Side-chain swaps in an antibody Fv modelled against a DUF6968 protein

The starting design was an antibody Fv modelled on its target, a DUF6968 domain-containing protein from Pseudoalteromonas.

Target sequence: MILSEYVAINLSGEQNNMIIEVYSPEPDPLPGGDFRCKVRIQALNIDEFAYGVDALQAYCLSVKLLKIRLDEKQQEGWQFYFPGHLDHAIDFNDGYF

Starting design: VH: QVQLQESGPGLVKPSETLSLTCTVSGFSDKKDSDHWVRQAPGKGLEWLGVISQDGTAEYNTPFTSRLTISVDTSKNQFSLKLSSVTAADTAVYYCARSKINAFVHWGQGTLVTVSS VL: EIVLTQSPDFQSVTPKEKVTITCRASQSGLFNLHWYQQKPDQSPKLLIKHAKTLQSGIPSRFSGSGSGTDFTLTINSLEAEDAATYYCQQRYNDQLTFGQGTKLEIK

Backbone model:
Amino acid sequence: MILSEYVAINLSGEQNNMIIEVYSPEPDPLPGGDFRCKVRIQALNIDEFAYGVDALQAYCLSVKLLKIRLDEKQQEGWQFYFPGHLDHAIDFNDGYF
Amino acid sequence: QVQLQESGPGLVKPSETLSLTCTVSGFSDKKDSDHWVRQAPGKGLEWLGVISQDGTAEYNTPFTSRLTISVDTSKNQFSLKLSSVTAADTAVYYCARSKINAFVHWGQGTLVTVSS
Amino acid sequence: EIVLTQSPDFQSVTPKEKVTITCRASQSGLFNLHWYQQKPDQSPKLLIKHAKTLQSGIPSRFSGSGSGTDFTLTINSLEAEDAATYYCQQRYNDQLTFGQGTKLEIK
Repeated sequence: MILSEYVAINLSGEQNNMIIEVYSPEPDPLPGGDFRCKVRIQALNIDEFAYGVDALQAYCLSVKLLKIRLDEKQQEGWQFYFPGHLDHAIDFNDGYF
Repeated sequence: QVQLQESGPGLVKPSETLSLTCTVSGFSDKKDSDHWVRQAPGKGLEWLGVISQDGTAEYNTPFTSRLTISVDTSKNQFSLKLSSVTAADTAVYYCARSKINAFVHWGQGTLVTVSS
Repeated sequence: EIVLTQSPDFQSVTPKEKVTITCRASQSGLFNLHWYQQKPDQSPKLLIKHAKTLQSGIPSRFSGSGSGTDFTLTINSLEAEDAATYYCQQRYNDQLTFGQGTKLEIK
């Protein structure tokens, strides 16, 4: 499980503690041989699975999903920061993706 | 190798319960998922729900209050019960088996008409 | 809920022509989109899985492409037997949905 803490600020200026969680890949409980990997960001109301044919693919697709959701939230007006460093917004596409 | 066959009444009265059974023959893999899909005359495909061999079911959201899917592993059967039917529930009902979330095996379908 | 919108709803086509059918998802992040063919009075048949992978036994004139929200089924050099209704399908979390269908008829 990956767990990283950030600060998220919306268009109205509301400051939120933002925890990004990427869970370990697991077998899909619906039979079929697939794997799933959860991405959760409660502050952004994100709680979703990516599905793959094996654990590695599910994980890789979960990282793609995370990028897509963070890009969408940024386009909606969210800004992201390291805790205690609100003077410089994070660009997750620089060094993470 | 895997064959699915729908069975049940072809005519159901409004407000009653539509009840269908799917019999699976050939190789029975406890890892496969079994689904119900329907198609109203002249309309598209509509997914209803899925059940695993351990009895865990998931339903298409609009049907959660009316739909029950169950499995009888001793008979290699799974079934559908749809309560409080109306004319809008008239459709061809398919059972299907998925592998990797794709419907690889389909039954031939059975028409169920909801009419007085 | 994810809505899959196919285009066109209907197309009258000539044999030997290239045919393109699109499927657009209401939400991005879909990686497992599948295509089905349904001939009149028959059960659906899986053509393409995971956007691009041709199902065993399906002719090579069928191909799939796309990513994000836009997916395409292509039939290179249409044959008369390809007259059918085509559906896209996806899974998001615990919900599966089909597109509304695209009907192809031979002129």

Every structure and outcome here is a computed prediction, with no affinity measurement behind it. Binder residues are marked HC (heavy chain) or LC (light chain), and unmarked residues are the target's. Numbering is sequential along each chain.

The heavy chain sat mainly over the target loop from D28 to D34. HC V50 lay against L30, HC S33 and HC S52 against P31, and HC I100 against D34 and V53. Hydrogen bonds joined HC K31 to G32, HC S33 to P31 and HC N101 to D34.

The light chain covered a strand and a helix. Along the strand, LC N32, LC R91 and LC N93 hydrogen-bonded to Y51, and LC Y92 to E48, while LC R91 also formed a salt bridge with D28. On the helix, LC F31 rested against L61, K64 and L65, LC Q27 leaned on R69, and LC S28 hydrogen-bonded to R69 and E72.

1. LC F31N, in CDR-L1, was disfavored by the calculation relative to the starting design. The phenylalanine had covered L61, K64 and L65, where leucines and a lysine's aliphatic stem offer a hydrophobic surface. With asparagine, the Fv could not be placed reliably. A small polar amide was probably a poor substitute for the ring.

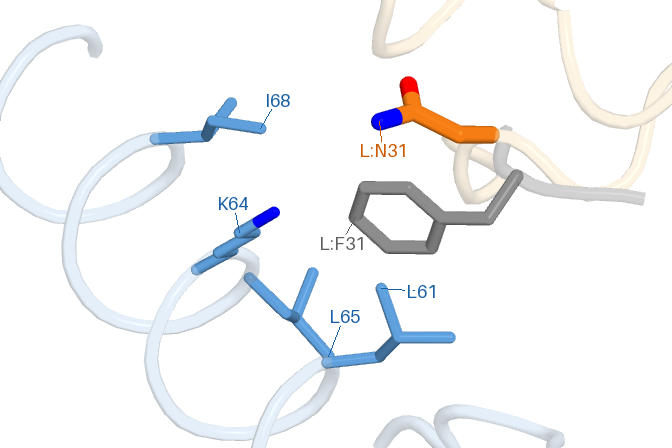
LC F31N beside target L61, K64, L65 and I68, with the old side chain gray, the new one orange and target residues blue. Each close-up shows one of several predicted models, with close polar atoms joined by dashes; only those that persist from model to model count as bonds in the text.

2. HC E58Y/LC N93G was favored by the calculation and became the best design so far. In CDR-H2, the glutamate had only grazed L30, whereas tyrosine lay across P29, L30 and P31 and hydrogen-bonded to the P29 backbone. In CDR-L3, glycine gave up the asparagine's bond to the F49 backbone but kept the main-chain bond to Y51. HC K31 also gained contact with G33. Aromatic rings pair well with prolines, which may explain the gain, but neither swap was tried alone.

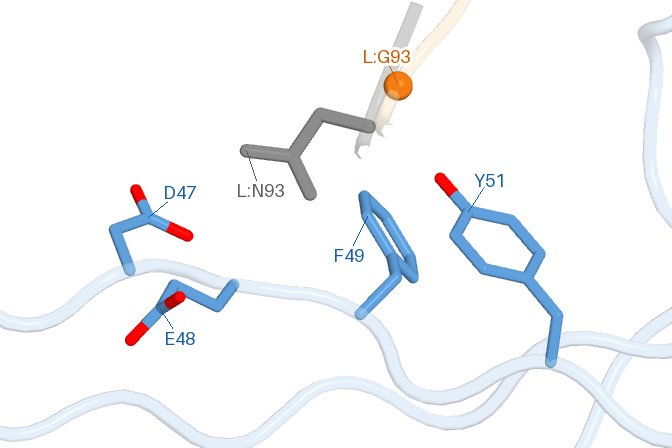
LC N93G with target D47, E48, F49 and Y51.

3. The calculation strongly disfavored LC R91I/Y92L, in CDR-L3. The arginine had paired with D28 while lying against L30 and Y51, and the tyrosine had rested on E48 and hydrogen-bonded to it. No dependable pose emerged afterward. Aliphatic side chains cannot hydrogen-bond to either carboxylate, a plausible cost of this pair.

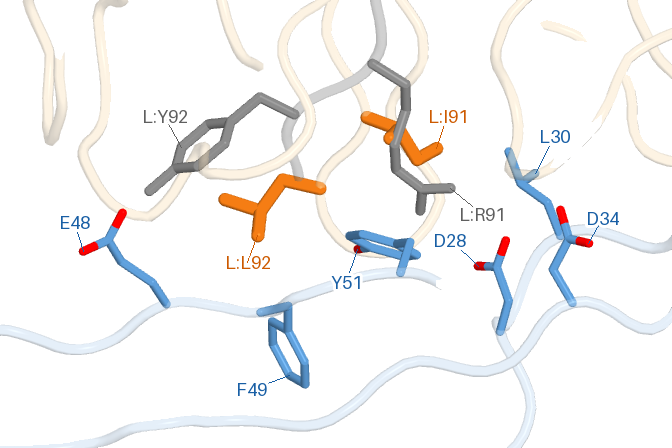
LC R91I/Y92L with target D28, L30, D34, E48, F49 and Y51.

4. HC N101D/LC F31I was strongly disfavored. In the best design so far, HC N101 of CDR-H3 only brushed L30 and D34, while LC F31 covered L61, K64, L65 and I68. The candidate's placement was too uncertain to read contacts from. Aspartate may have been repelled by D34, and branched isoleucine may have fitted the helix less well than a flat ring.

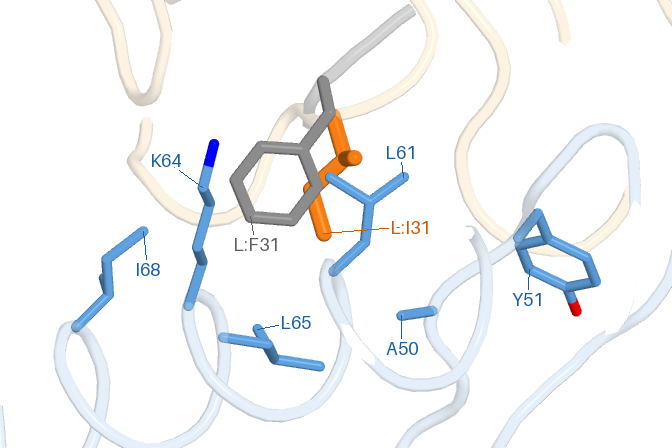
LC F31I with target A50, Y51, L61, K64, L65 and I68.

5. With HC T56Y/LC Q27E, the candidate was disfavored by the calculation. HC position 56, in CDR-H2, made no lasting contact as either residue. LC Q27, in CDR-L1, had by this stage been hydrogen-bonded to E48, and the glutamate lost steady contact with the target. Replacing a donor amide with a negative charge beside E48 could account for the result, although the swaps were not separated.

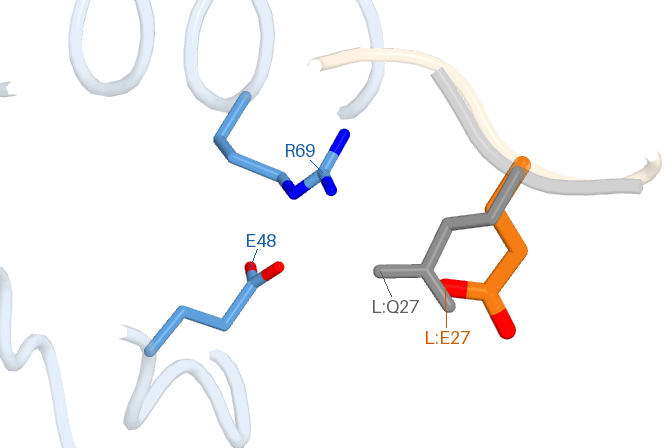
LC Q27E with target E48 and R69.

6. HC N101I was neither favored nor disfavored, and asparagine was retained. The asparagine had skimmed L30 and D34, and isoleucine made similarly faint contact with D28, P31 and D34. This CDR-H3 side chain appeared to contribute little, whether polar or hydrophobic.

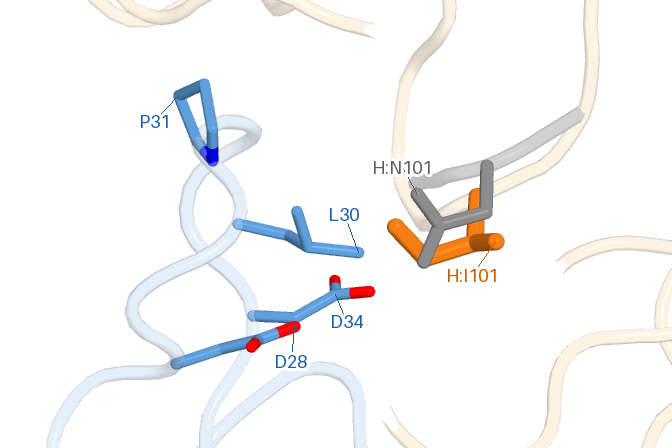
HC N101I with target D28, L30, P31 and D34.

7. HC S33G, in CDR-H1, was strongly favored by the calculation, and the swap was carried forward. Serine had pressed against P31 and hydrogen-bonded to its backbone, while glycine hardly reached P31 and G32. HC K31 also lost contact with G33, and HC Y58 lost its bond and packing with P29. In exchange, HC I100 and HC N101 formed backbone-to-backbone hydrogen bonds with G32. Removing the serine side chain may have let the target loop settle against the CDR-H3 main chain, an arrangement apparently worth more than the contacts surrendered.

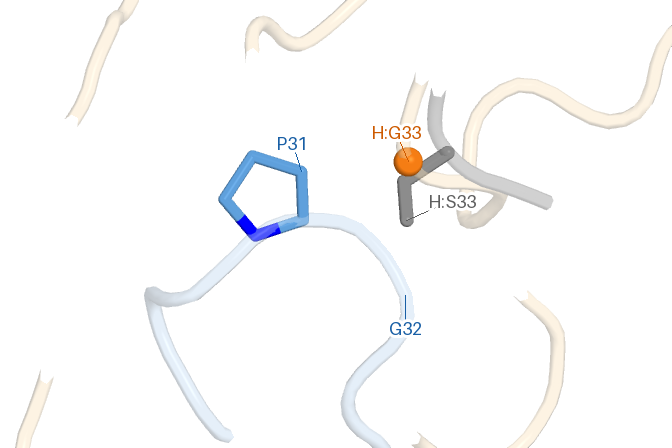
HC S33G with target P31 and G32.

8. LC D94E, in CDR-L3, came out about level with the best design so far and was not kept. Both acids made only glancing contact with L30. The extra methylene preserved the charge and found no new partner.

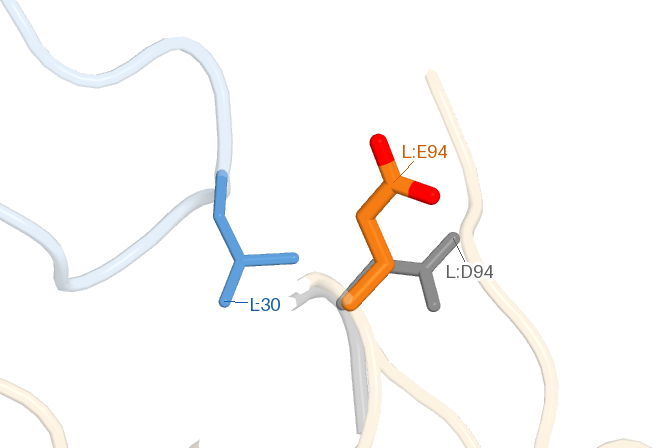
LC D94E with target L30.

9. LC F31N, applied to the updated design, was strongly disfavored by the calculation. The ring had spanned L61, K64, L65 and I68, and asparagine again left the Fv without a reliable placement. The swaps accepted since candidate 1 evidently could not make up for losing this hydrophobic contact.

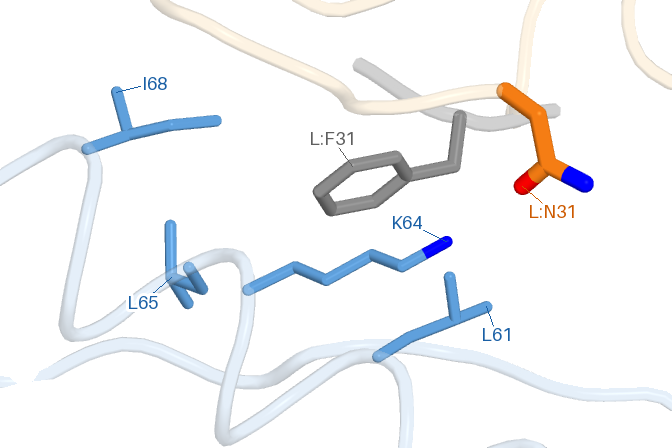
LC F31N with target L61, K64, L65 and I68.

10. The pair HC S52Y/LC N32Q was strongly disfavored. HC S52, in CDR-H2, had sat against P31, and LC N32, in CDR-L1, had hydrogen-bonded to the Y51 backbone. The modelled complex was too uncertain to show what replaced these contacts. Both swaps enlarged residues already touching the target, so crowding was possible at either site.

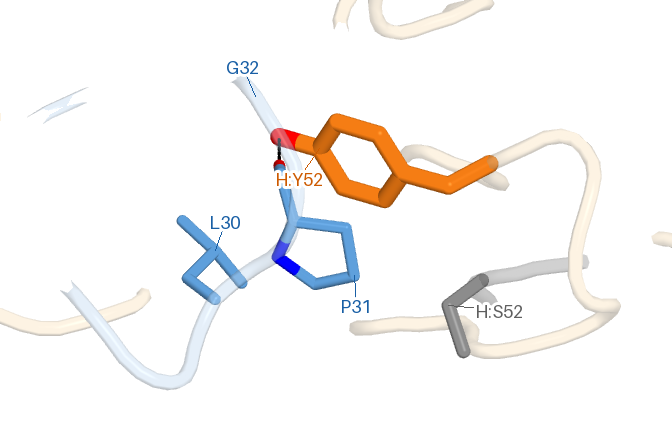
HC S52Y with target L30, P31 and G32.

11. LC N32F left the calculation essentially indifferent, and the best design so far stood. The asparagine's hydrogen bond to the Y51 backbone gave way to a ring lying against Y51 and G52. Packing seemed to repay the lost bond, which also suggested that bulk alone at this position did not explain candidate 10.

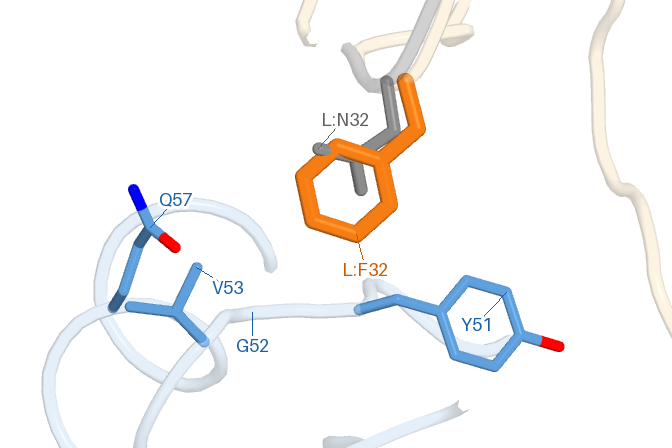
LC N32F with target Y51, G52, V53 and Q57.

12. HC I100H, in CDR-H3, was favored by the calculation and joined the best design so far. Histidine kept the isoleucine's backbone bond to G32 and its packing against D34 and V53, and added a hydrogen bond to D34. Elsewhere, LC F31 lost contact with I68. The imidazole probably suited this mixed surface because it could both lie against valine and donate to a carboxylate.

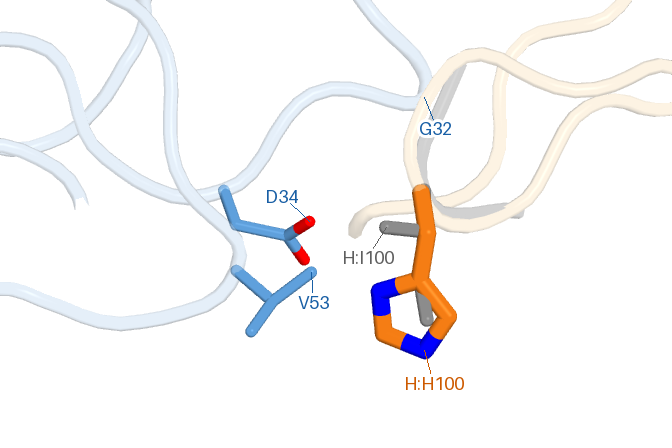
HC I100H with target G32, D34 and V53.

13. With LC G29R, in CDR-L1, the calculation disfavored the candidate. Glycine had lain just within reach of L65, I68 and R69. Arginine put a positive charge close to R69, and neighboring LC S28 lost its hydrogen bonds to R69 and E72. Repulsion, added bulk or both may have unsettled the loop on the helix.

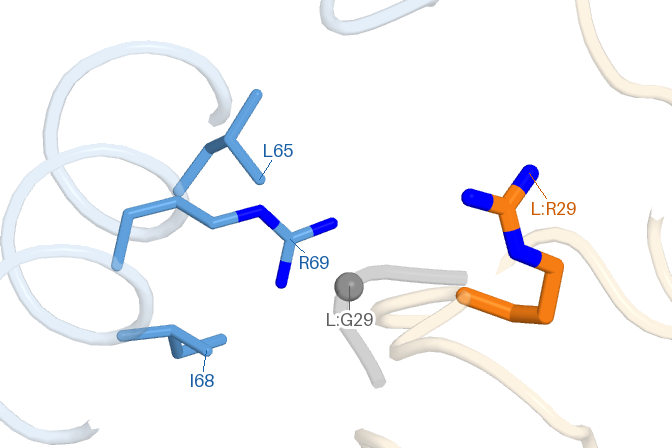
LC G29R with target L65, I68 and R69.

14. HC S28T/LC F31N was strongly disfavored by the calculation. HC position 28, in CDR-H1, had no consistent contact before or after. LC N31 merely brushed L61, where the ring had covered L61, K64 and L65. LC L30 gained contact with L61, but LC S28 lost its side-chain bonds to R69 and E72, and LC N32 its bond to Y51. Given candidates 1 and 9, the light-chain swap was the likelier cause.

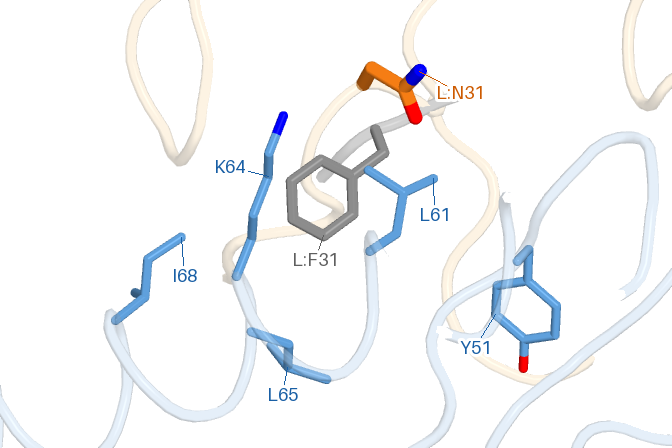
LC F31N with target Y51, L61, K64, L65 and I68.

15. HC N101G/LC R91T proved strongly disfavored. Glycine preserved the backbone bond to G32, but threonine lost the arginine's salt bridge and scarcely reached D28, L30 or Y51. HC H100 also lost its bond to D34 and its packing against D34 and V53. New contacts from HC V50 to L30 and from HC S98 to G32 did not compensate. The missing arginine probably mattered, though glycine may also have loosened CDR-H3.

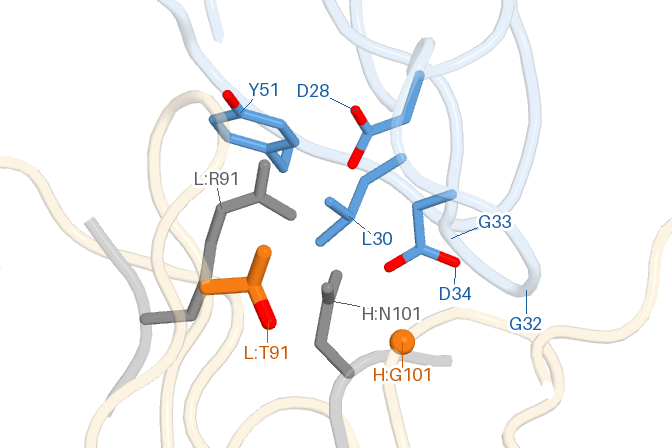
HC N101G/LC R91T with target D28, L30, G32, G33, D34 and Y51.

16. LC G29Y/R91F gave a candidate that the calculation strongly disfavored. Phenylalanine still lay against Y51 but lacked the arginine's contact with L30 and salt bridge to D28. Tyrosine, like the glycine before it, touched the target only lightly, now at E48 and R69. LC L30 came to rest on L61, K64 and L65, while LC F31 lost K64 and LC S28 lost its side-chain bonds to R69 and E72. Both the missing charge pair and a shifted CDR-L1 could have contributed.

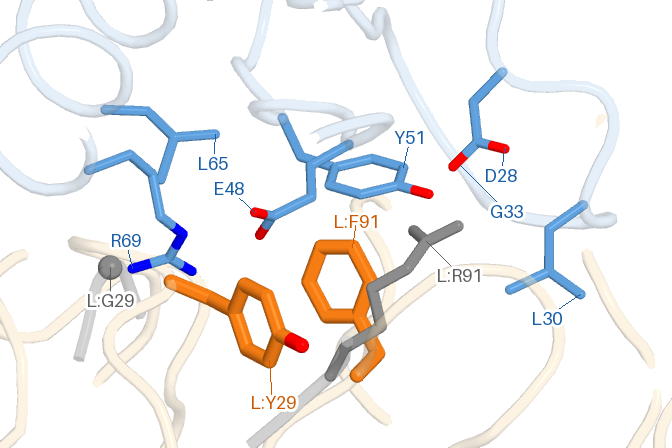
LC G29Y/R91F with target D28, L30, G33, E48, Y51, L65 and R69.

17. LC D94E, tried on the design carrying HC H100, was neither favored nor disfavored and was not adopted. Glutamate rested against L30, which aspartate had only grazed, but the closer contact brought no clear predicted benefit.

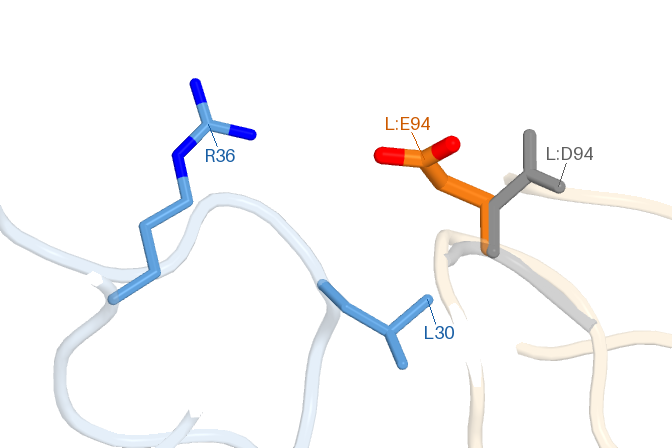
LC D94E with target L30 and R36.

The best design overall carried HC S33G/E58Y/I100H and LC N93G. The calculation strongly favored it over the starting design, and its interface was predicted with confidence.

Final design: VH: QVQLQESGPGLVKPSETLSLTCTVSGFSDKKDGDHWVRQAPGKGLEWLGVISQDGTAYYNTPFTSRLTISVDTSKNQFSLKLSSVTAADTAVYYCARSKHNAFVHWGQGTLVTVSS VL: EIVLTQSPDFQSVTPKEKVTITCRASQSGLFNLHWYQQKPDQSPKLLIKHAKTLQSGIPSRFSGSGSGTDFTLTINSLEAEDAATYYCQQRYGDQLTFGQGTKLEIK

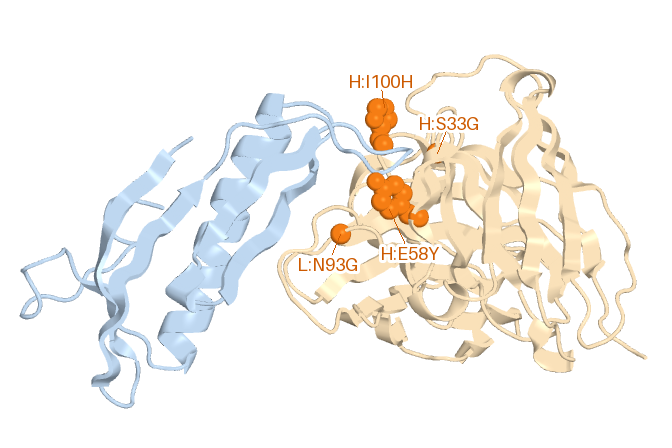
The whole final complex, with the target pale blue, the binder pale orange and side chains that differ from the start as orange spheres.

On the target's D28 to D34 loop, the predictions favored a close main-chain fit. Glycine at HC 33 gave a large gain, apparently by letting the backbone at HC 100 and HC 101 join HC K31 in bonding to G32. At HC 100 they preferred histidine, which both packed and hydrogen-bonded to D34. Tyrosine at HC 58 covered L30 and P31, with HC V50 and HC S52 also meeting P31, though it was favored only as part of a pair with glycine at LC 93.

On the light chain, the predictions favored keeping an aromatic ring at LC 31 for the helix's hydrophobic patch, and a long, positive side chain at LC 91 to reach D28 and lie against Y51. The evidence for LC R91 came only from paired swaps. The favored design also kept hydrogen-bonding side chains at LC 28 for R69 and E72 and at LC 92 for E48, along with glycine at LC 29. Swaps HC N101I, LC N32F and LC D94E made little difference. The predictions argued against a small polar residue at LC 31, an uncharged one at LC 91, bulk or positive charge at LC 29 and, less certainly, new acids beside D34 or E48.